The surface this nanobody covers on its target, a YdhG-like domain-containing protein from Actinomycetota, spans two helices, nearby loops and part of the strands beside them. It offers a mix of hydrophobic, polar and acidic side chains. Every structure and outcome here is a computed prediction, with no assay behind it.

Target sequence: MDPVQEYVDAVAPGHRPLFDRVNGLILEEFPQASVALSYGMPTYRVEKRRLHIGVWQHGVSIYGWGTDRDGGFSSRHPTLISGKATIRLRSTDMAAVSDEELRALIRAALSP

Starting nanobody: EVQLLESGGGEVQPGGSLRLSCAASGFTFSDSIMSWYRQAPGKQREWVSIISKGGNAGYAESVKGRFTISRDNAKNTLYLQMSSLRAEDTAVYYCARVFKPYLGAIRESSVDYWGQGTLVTVKP

Here is the predicted structure of the unmutated complex.
Amino acid sequence: MDPVQEYVDAVAPGHRPLFDRVNGLILEEFPQASVALSYGMPTYRVEKRRLHIGVWQHGVSIYGWGTDRDGGFSSRHPTLISGKATIRLRSTDMAAVSDEELRALIRAALSP
Amino acid sequence: EVQLLESGGGEVQPGGSLRLSCAASGFTFSDSIMSWYRQAPGKQREWVSIISKGGNAGYAESVKGRFTISRDNAKNTLYLQMSSLRAEDTAVYYCARVFKPYLGAIRESSVDYWGQGTLVTVKP
Repeated sequence: MDPVQEYVDAVAPGHRPLFDRVNGLILEEFPQASVALSYGMPTYRVEKRRLHIGVWQHGVSIYGWGTDRDGGFSSRHPTLISGKATIRLRSTDMAAVSDEELRALIRAALSP
Repeated sequence: EVQLLESGGGEVQPGGSLRLSCAASGFTFSDSIMSWYRQAPGKQREWVSIISKGGNAGYAESVKGRFTISRDNAKNTLYLQMSSLRAEDTAVYYCARVFKPYLGAIRESSVDYWGQGTLVTVKP
């Protein structure tokens, strides 16, 4: 059984649309990204770069991006930042961040 | 109902060029991530290149800088432009549709439909 498939199958229905949105945007920008579980969550790798995408109580978290490599996301969305370098997206407010902003974050984080 | 039909294979001298085409039917081509694989005699099939719905491309290290993947959504056609061909590029080339990208889009297990392949032979 593929551990990533098991994780995705267990995503709560209320969070699955947001999870699918983020996954789709990552693979649209970097279709060559490999995906495996790391730290118990889907991890997307391009060469030496990576992002972790996890489900949290109210939506989807994005880890591993680093503040210098977020395309200005933290400055524009300080209320979505948790702790040191975690972005917490909420499934009940998917429109709070546009696809374009998520693409910019993904490009900044995963570009060599 | 899904069909992927490769063409454009043939014999070529080292340093030469070929363009492979893959005609797709039976699905909404513009909604799919598409890829090329190849299989040399006696070897496992290996990923060559991938292209997202919006045209973002990735390449295996062995072909980077020499091959270019592209798509024409109006014609439901995937392309692989091959340049600076080498003997080690000799293989059957397969067009592939990615279905389960959550498992990584460049895994064979993420592919649900394969073409029949087109042979590329680079003479020594």

Residues are numbered sequentially along each chain, rather than by an antibody scheme. All swaps are in the nanobody, and each variant is compared with the parent sequence, the best design up to that point.

## Variant 1: R107->F

Problem: R107, in the CDR3 loop, forms a salt bridge with target D2. What happens with an aromatic ring in its place?

Solution: Predicted binding is weaker, so the swap is dropped. F107 finds no lasting partner, while binder Y102 loses target V8 and binder I106 loses target Q32. Removing the charge may let the loop sit less snugly.

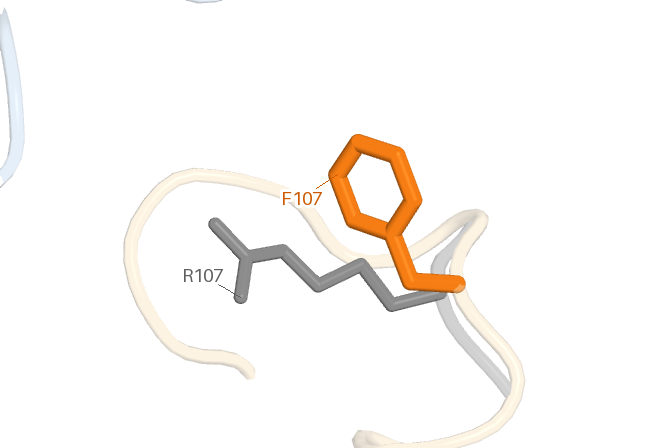
R107->F, with the old binder overlaid on the new pose, the old side chain gray and the new orange; target residues, blue in close-ups, are too distant to appear. Dashes in these pictures mark polar contacts in a single prediction; some don't hold up in repeat predictions, and the text doesn't count them.

## Variant 2: I50->L + I106->V

Problem: I50 in CDR2 rests against target P31 and Q32, and I106 in CDR3 also meets that glutamine. How do two conservative swaps fare?

Solution: The modelled interaction gets much weaker, and the parent sequence stays. No reliable binding arrangement emerges. Both positions remain hydrophobic, so shape probably matters at one or both.

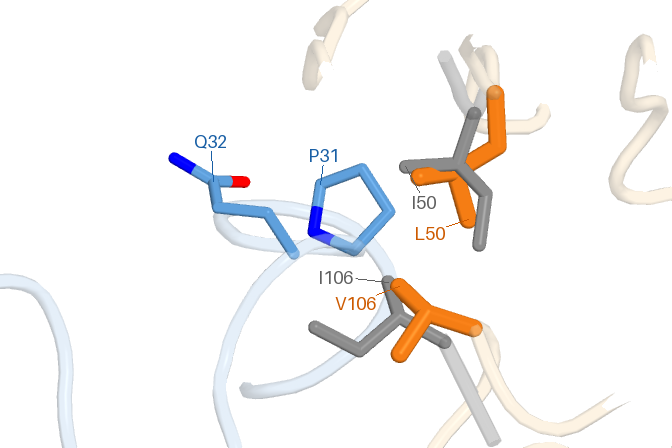
I50->L + I106->V beside target P31 and Q32.

## Variant 3: S52->K + A57->T

Problem: In CDR2, S52 hydrogen-bonds to the side chain and backbone of target E28 and touches target P31, while A57 grazes target Q32. Do lysine and threonine suit these spots?

Solution: Predicted affinity is far lower, and neither swap is kept. The nanobody cannot be placed with confidence. Lysine could pair with a glutamate in principle, but may be too long for the space serine occupies.

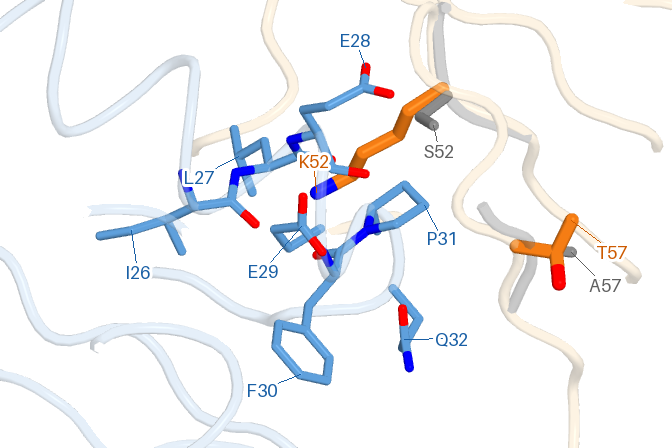
S52->K + A57->T overlaid on the parent pose, along target I26 through Q32.

## Variant 4: S52->Y + G58->H

Problem: Binder S52 holds target E28, and G58, also in CDR2, only brushes target Q32. What does a ring at each position do?

Solution: The pair is predicted to destabilize the complex greatly and is discarded. With no dependable structure to inspect, crowding by either ring is only a plausible guess.

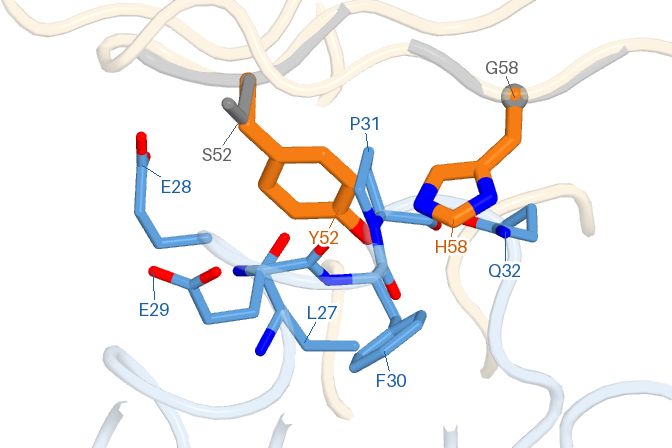
S52->Y + G58->H superimposed on the parent pose, with target L27 through Q32.

## Variant 5: S52->R + G104->L

Problem: Binder S52 lies against target E28 and P31, and G104 in CDR3 skims target A33 and V35. How do arginine and leucine compare?

Solution: Predicted binding is much weaker, leaving the parent sequence in place. The binding geometry is uncertain. Another large residue at binder position 52 is a likely cause, though leucine's effect cannot be separated out.

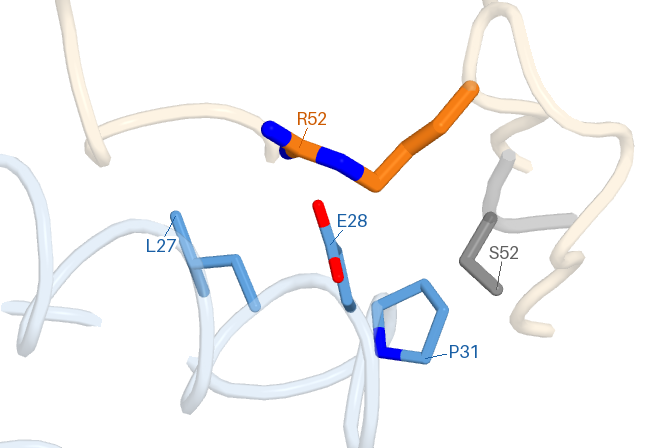
S52->R near target L27, E28 and P31.

## Variant 6: G104->N

Problem: Binder G104 has no side chain and makes only glancing contact with target A33 and V35. What follows when it alone becomes asparagine?

Solution: The modelled interaction gets stronger, and G104->N joins the parent sequence. The contacts do not explain why. N104 merely brushes target L27, and binder L103, I106 and R107 lose their respective contacts with target Q5, Q32 and D2, so that salt bridge appears dispensable here. Replacing a flexible glycine may favor a useful loop shape.

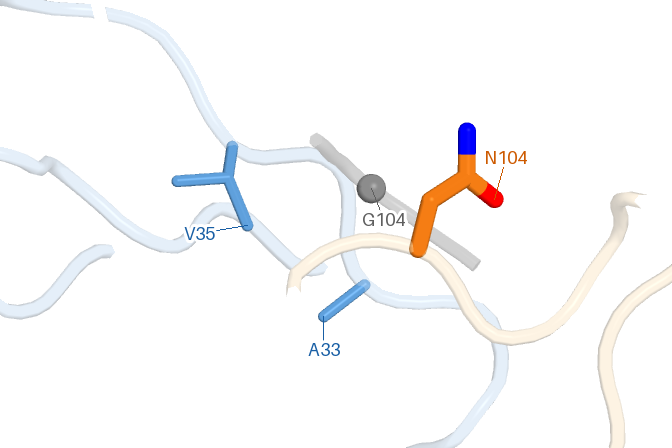
G104->N with target A33 and V35.

## Variant 7: N56->I + Y102->W

Problem: N56 in CDR2 now hydrogen-bonds to the backbone of target E29 and touches target F30. Y102 in CDR3 lies against target V8, D20 and N23, with hydrogen bonds to target R16 and D20. What do isoleucine and tryptophan bring?

Solution: Predicted affinity is much lower, so both are dropped. I56 still touches target F30 but loses the hydrogen bond. W102 covers target V8, R16, F19, D20 and N23, and hydrogen-bonds to target Q5 instead. The broader packing apparently cannot offset the lost polar contacts.

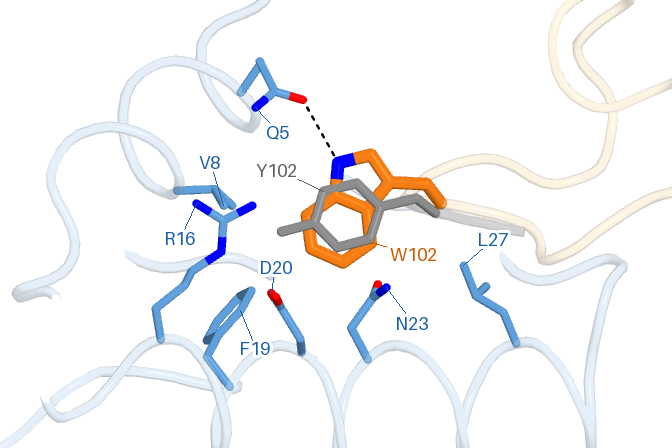
Y102->W among target residues including Q5, V8, R16, F19, D20 and N23.

## Variant 8: S52->M + G58->L

Problem: In this parent sequence, S52 nestles against target E29 and P31, and G58 just reaches target Q32. How does CDR2 respond to two hydrophobic side chains?

Solution: The modelled interaction gets far weaker, and the variant is set aside. No trustworthy pose results. Even flexible methionine may be too large here, although leucine could also contribute.

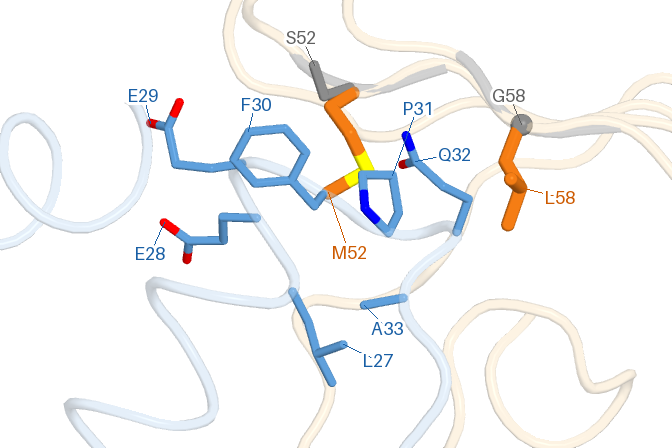
S52->M + G58->L placed on the parent pose, beside target L27 through A33.

## Variant 9: S52->L + N56->V

Problem: Binder S52 and N56 both meet target E29, the first by packing and the second by a hydrogen bond to its backbone. What if both become branched and nonpolar?

Solution: Predicted binding is far weaker, and the parent sequence stands. The nanobody's placement is unresolved. Neither new side chain can hydrogen-bond, which probably suits this exposed target backbone poorly.

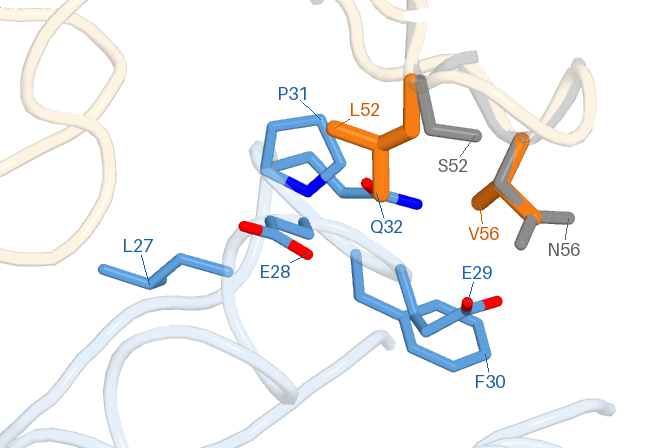
S52->L + N56->V overlaid on the parent pose, with target L27 through Q32.

## Variant 10: I51->L + L103->E

Problem: I51 in CDR2 lightly contacts target P31. L103 in CDR3 leans on target V4 and V8, and its backbone hydrogen-bonds to target N23. What comes of leucine at the first and glutamate at the second?

Solution: This variant is predicted to destabilize the complex severely and is not kept. Its contacts cannot be read reliably. A charge facing the target's valines is the likelier culprit, since burying glutamate strips away its water.

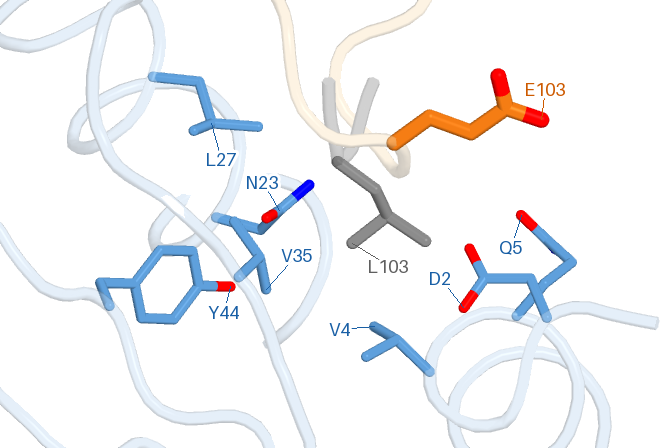
L103->E amid target D2, V4, Q5, N23, L27, V35 and Y44.

## Variant 11: I50->F + N56->L

Problem: Binder I50 covers target P31 and Q32, while binder N56 bonds to the backbone of target E29. How do phenylalanine and leucine perform?

Solution: Predicted affinity is far lower, and neither swap carries forward. No convincing bound structure appears. The ring may overfill its space, the missing amide may cost a hydrogen bond, or both.

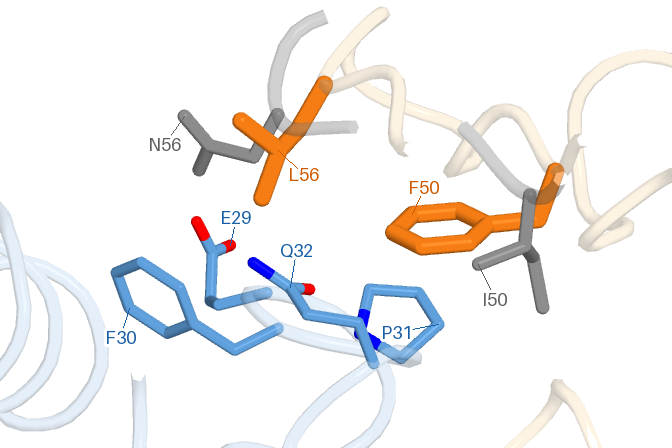
I50->F + N56->L next to target E29, F30, P31 and Q32.

## Variant 12: Y102->K + L103->Y

Problem: Binder Y102 hydrogen-bonds to target R16 and D20, and its neighbor L103 sits on target V4 and V8. What changes with lysine and tyrosine?

Solution: The modelled interaction gets weaker, so the parent sequence remains. K102 makes only a hydrogen bond from its backbone to target N23. Y103 contacts target V4, Q5 and V8, hydrogen-bonding to the glutamine. Either an unpaired lysine or a poorer fit of the new ring could be responsible.

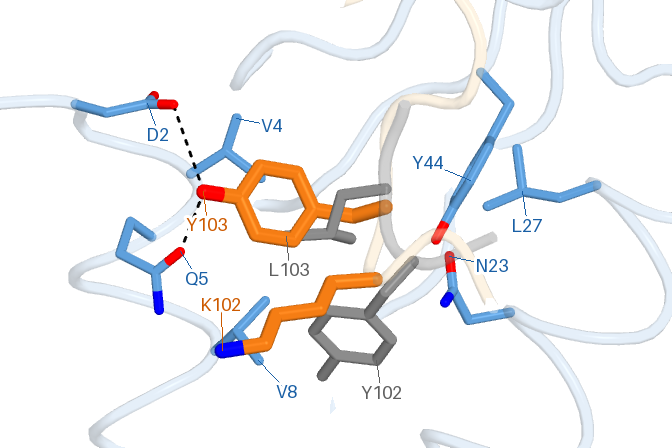
Y102->K + L103->Y with target residues including V4, Q5, V8 and N23.

## Variant 13: P101->Y + E108->A

Problem: In CDR3, P101 presses against target L27, while E108 has no consistent target partner. What is the effect of tyrosine and alanine?

Solution: Predicted affinity is higher, and both swaps enter the parent sequence. Y101 still meets target L27, and A108 has no regular contact. Tyrosine may cover the leucine better, or removing a negative charge may help near an acidic surface. Neither swap can take sole credit.

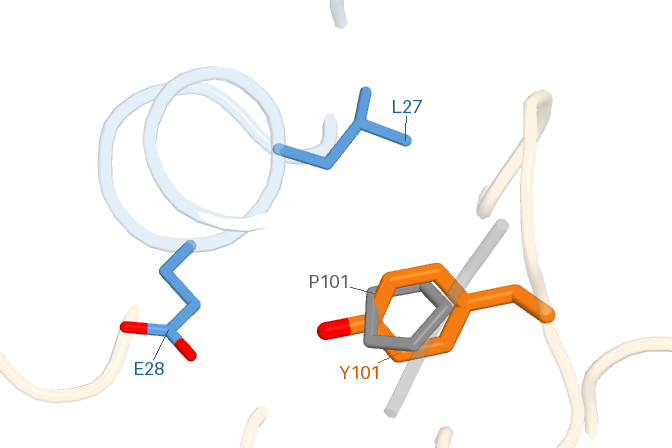
P101->Y beside target L27 and E28.

## Variant 14: I50->D + I51->V

Problem: Binder I50 rests on target P31 and Q32, and binder I51 grazes the same proline. How do aspartate and valine fare?

Solution: Predicted binding is much weaker, and the pair is discarded. The pose is too uncertain to interpret. Aspartate probably matches the proline's nonpolar ring poorly, in keeping with a preference for isoleucine's shape at binder position 50.

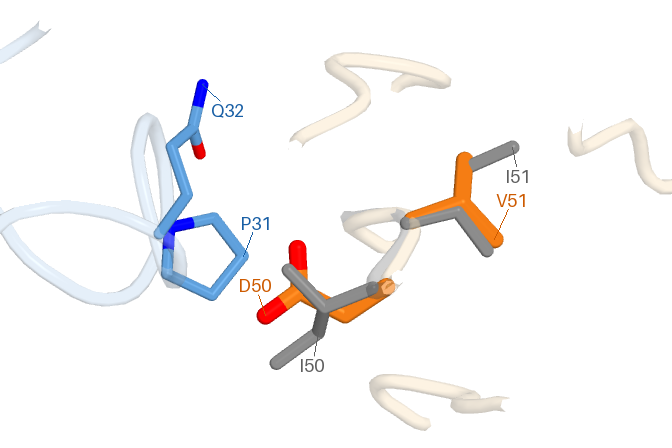
I50->D + I51->V superimposed on the parent pose, with target P31 and Q32.

## Variant 15: F99->R + Y102->V

Problem: F99 in CDR3 has no persistent target contact. Binder Y102 touches target V8, D20 and N23, hydrogen-bonding to target R16 and D20 and, through its backbone, to target N23. What do arginine and valine do here?

Solution: The pair is predicted to stabilize the complex and is carried forward. R99 gains no stable partner, and V102 keeps only the backbone bond, but the pose shifts. Binder S52 regains its hydrogen bonds to target E28, and framework W47 meets target Q32. Meanwhile, binder I33 leaves target P31, and binder N56 gives up its bond to target E29 and its contact with target F30. The benefit may come from this reseating of the whole nanobody.

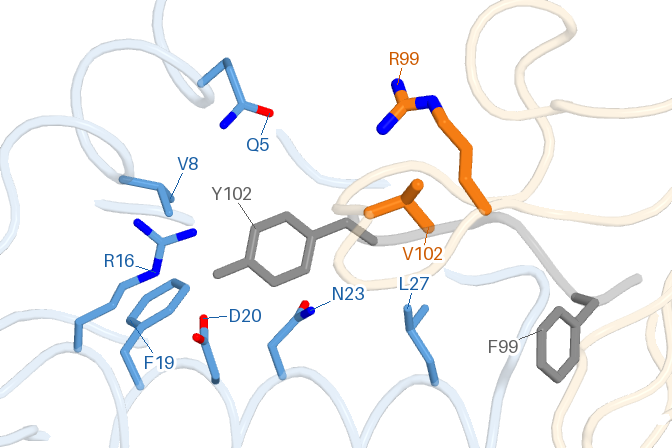
F99->R + Y102->V with target residues including V8, R16, D20 and N23.

## Variant 16: G55->Y + N56->I

Problem: In CDR2, G55 skims target E28, while N56 now hydrogen-bonds to that residue's backbone and touches target E29. What results from tyrosine and isoleucine?

Solution: The modelled interaction gets much weaker, and both swaps are dropped. Y55 makes no lasting contact, and I56 rests on target E29 and P31 without a hydrogen bond. Binder S52 and K53 also lose hydrogen bonding to target E28, suggesting that the swaps disturb the surrounding polar network.

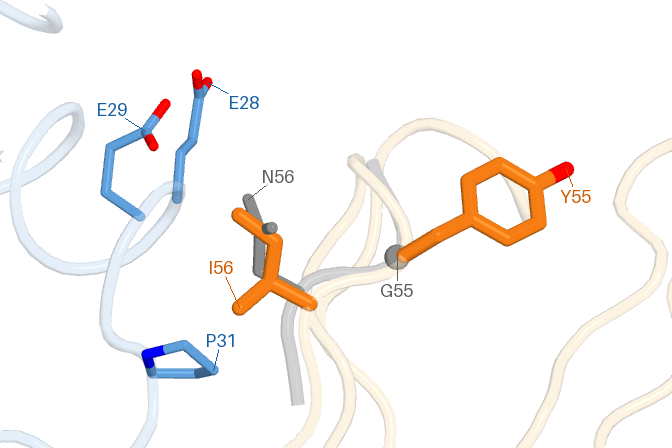
G55->Y + N56->I near target E28, E29 and P31.

## The resulting design

The best design is variant 15, which carries F99->R + P101->Y + Y102->V + G104->N + E108->A, all in CDR3. Its predicted binding is far stronger than the starting nanobody's, and its interface is modelled with confidence.

Final sequence: EVQLLESGGGEVQPGGSLRLSCAASGFTFSDSIMSWYRQAPGKQREWVSIISKGGNAGYAESVKGRFTISRDNAKNTLYLQMSSLRAEDTAVYYCARVRKYVLNAIRASSVDYWGQGTLVTVKP

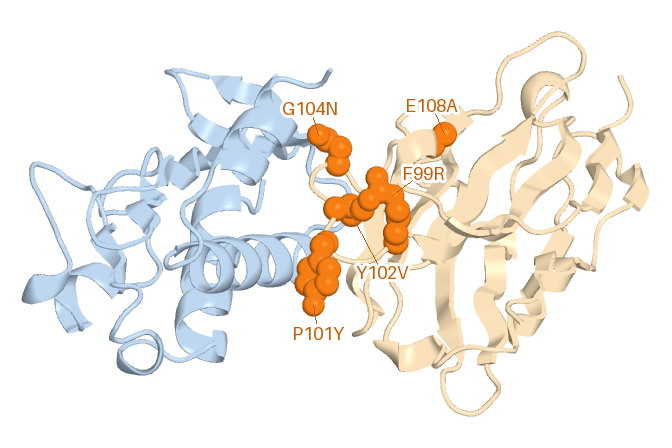
The whole final complex, with the target pale blue, the binder pale orange and the side chains that differ from the start as orange spheres.

## What this target wants from a binder

The predictions favor a compact, polar CDR2 around target E28, which receives hydrogen bonds from binder S52 and N56 and the backbones of binder K53 and G54. Nearby, they favor isoleucine at binder position 50 against target P31 and Q32. Binder W47 and I106 also meet that glutamine, while binder K64 and R107 form salt bridges with target E47 and D2, respectively.

In CDR3, the favored arrangement puts hydrophobic L103 against target V4, Q5, V8, F19 and V35. Polar binder N104 ends up touching target S34 and V35 and hydrogen-bonding to the latter's backbone. Binder position 102 reaches target N23 through its backbone, so valine can suffice.

The predictions argue against bulk at binder position 52, hydrophobic residues at 56, replacing isoleucine at 50 and a negative charge at 103, though all of these lessons come from paired swaps. Phenylalanine at binder position 107 is disfavored even on its own.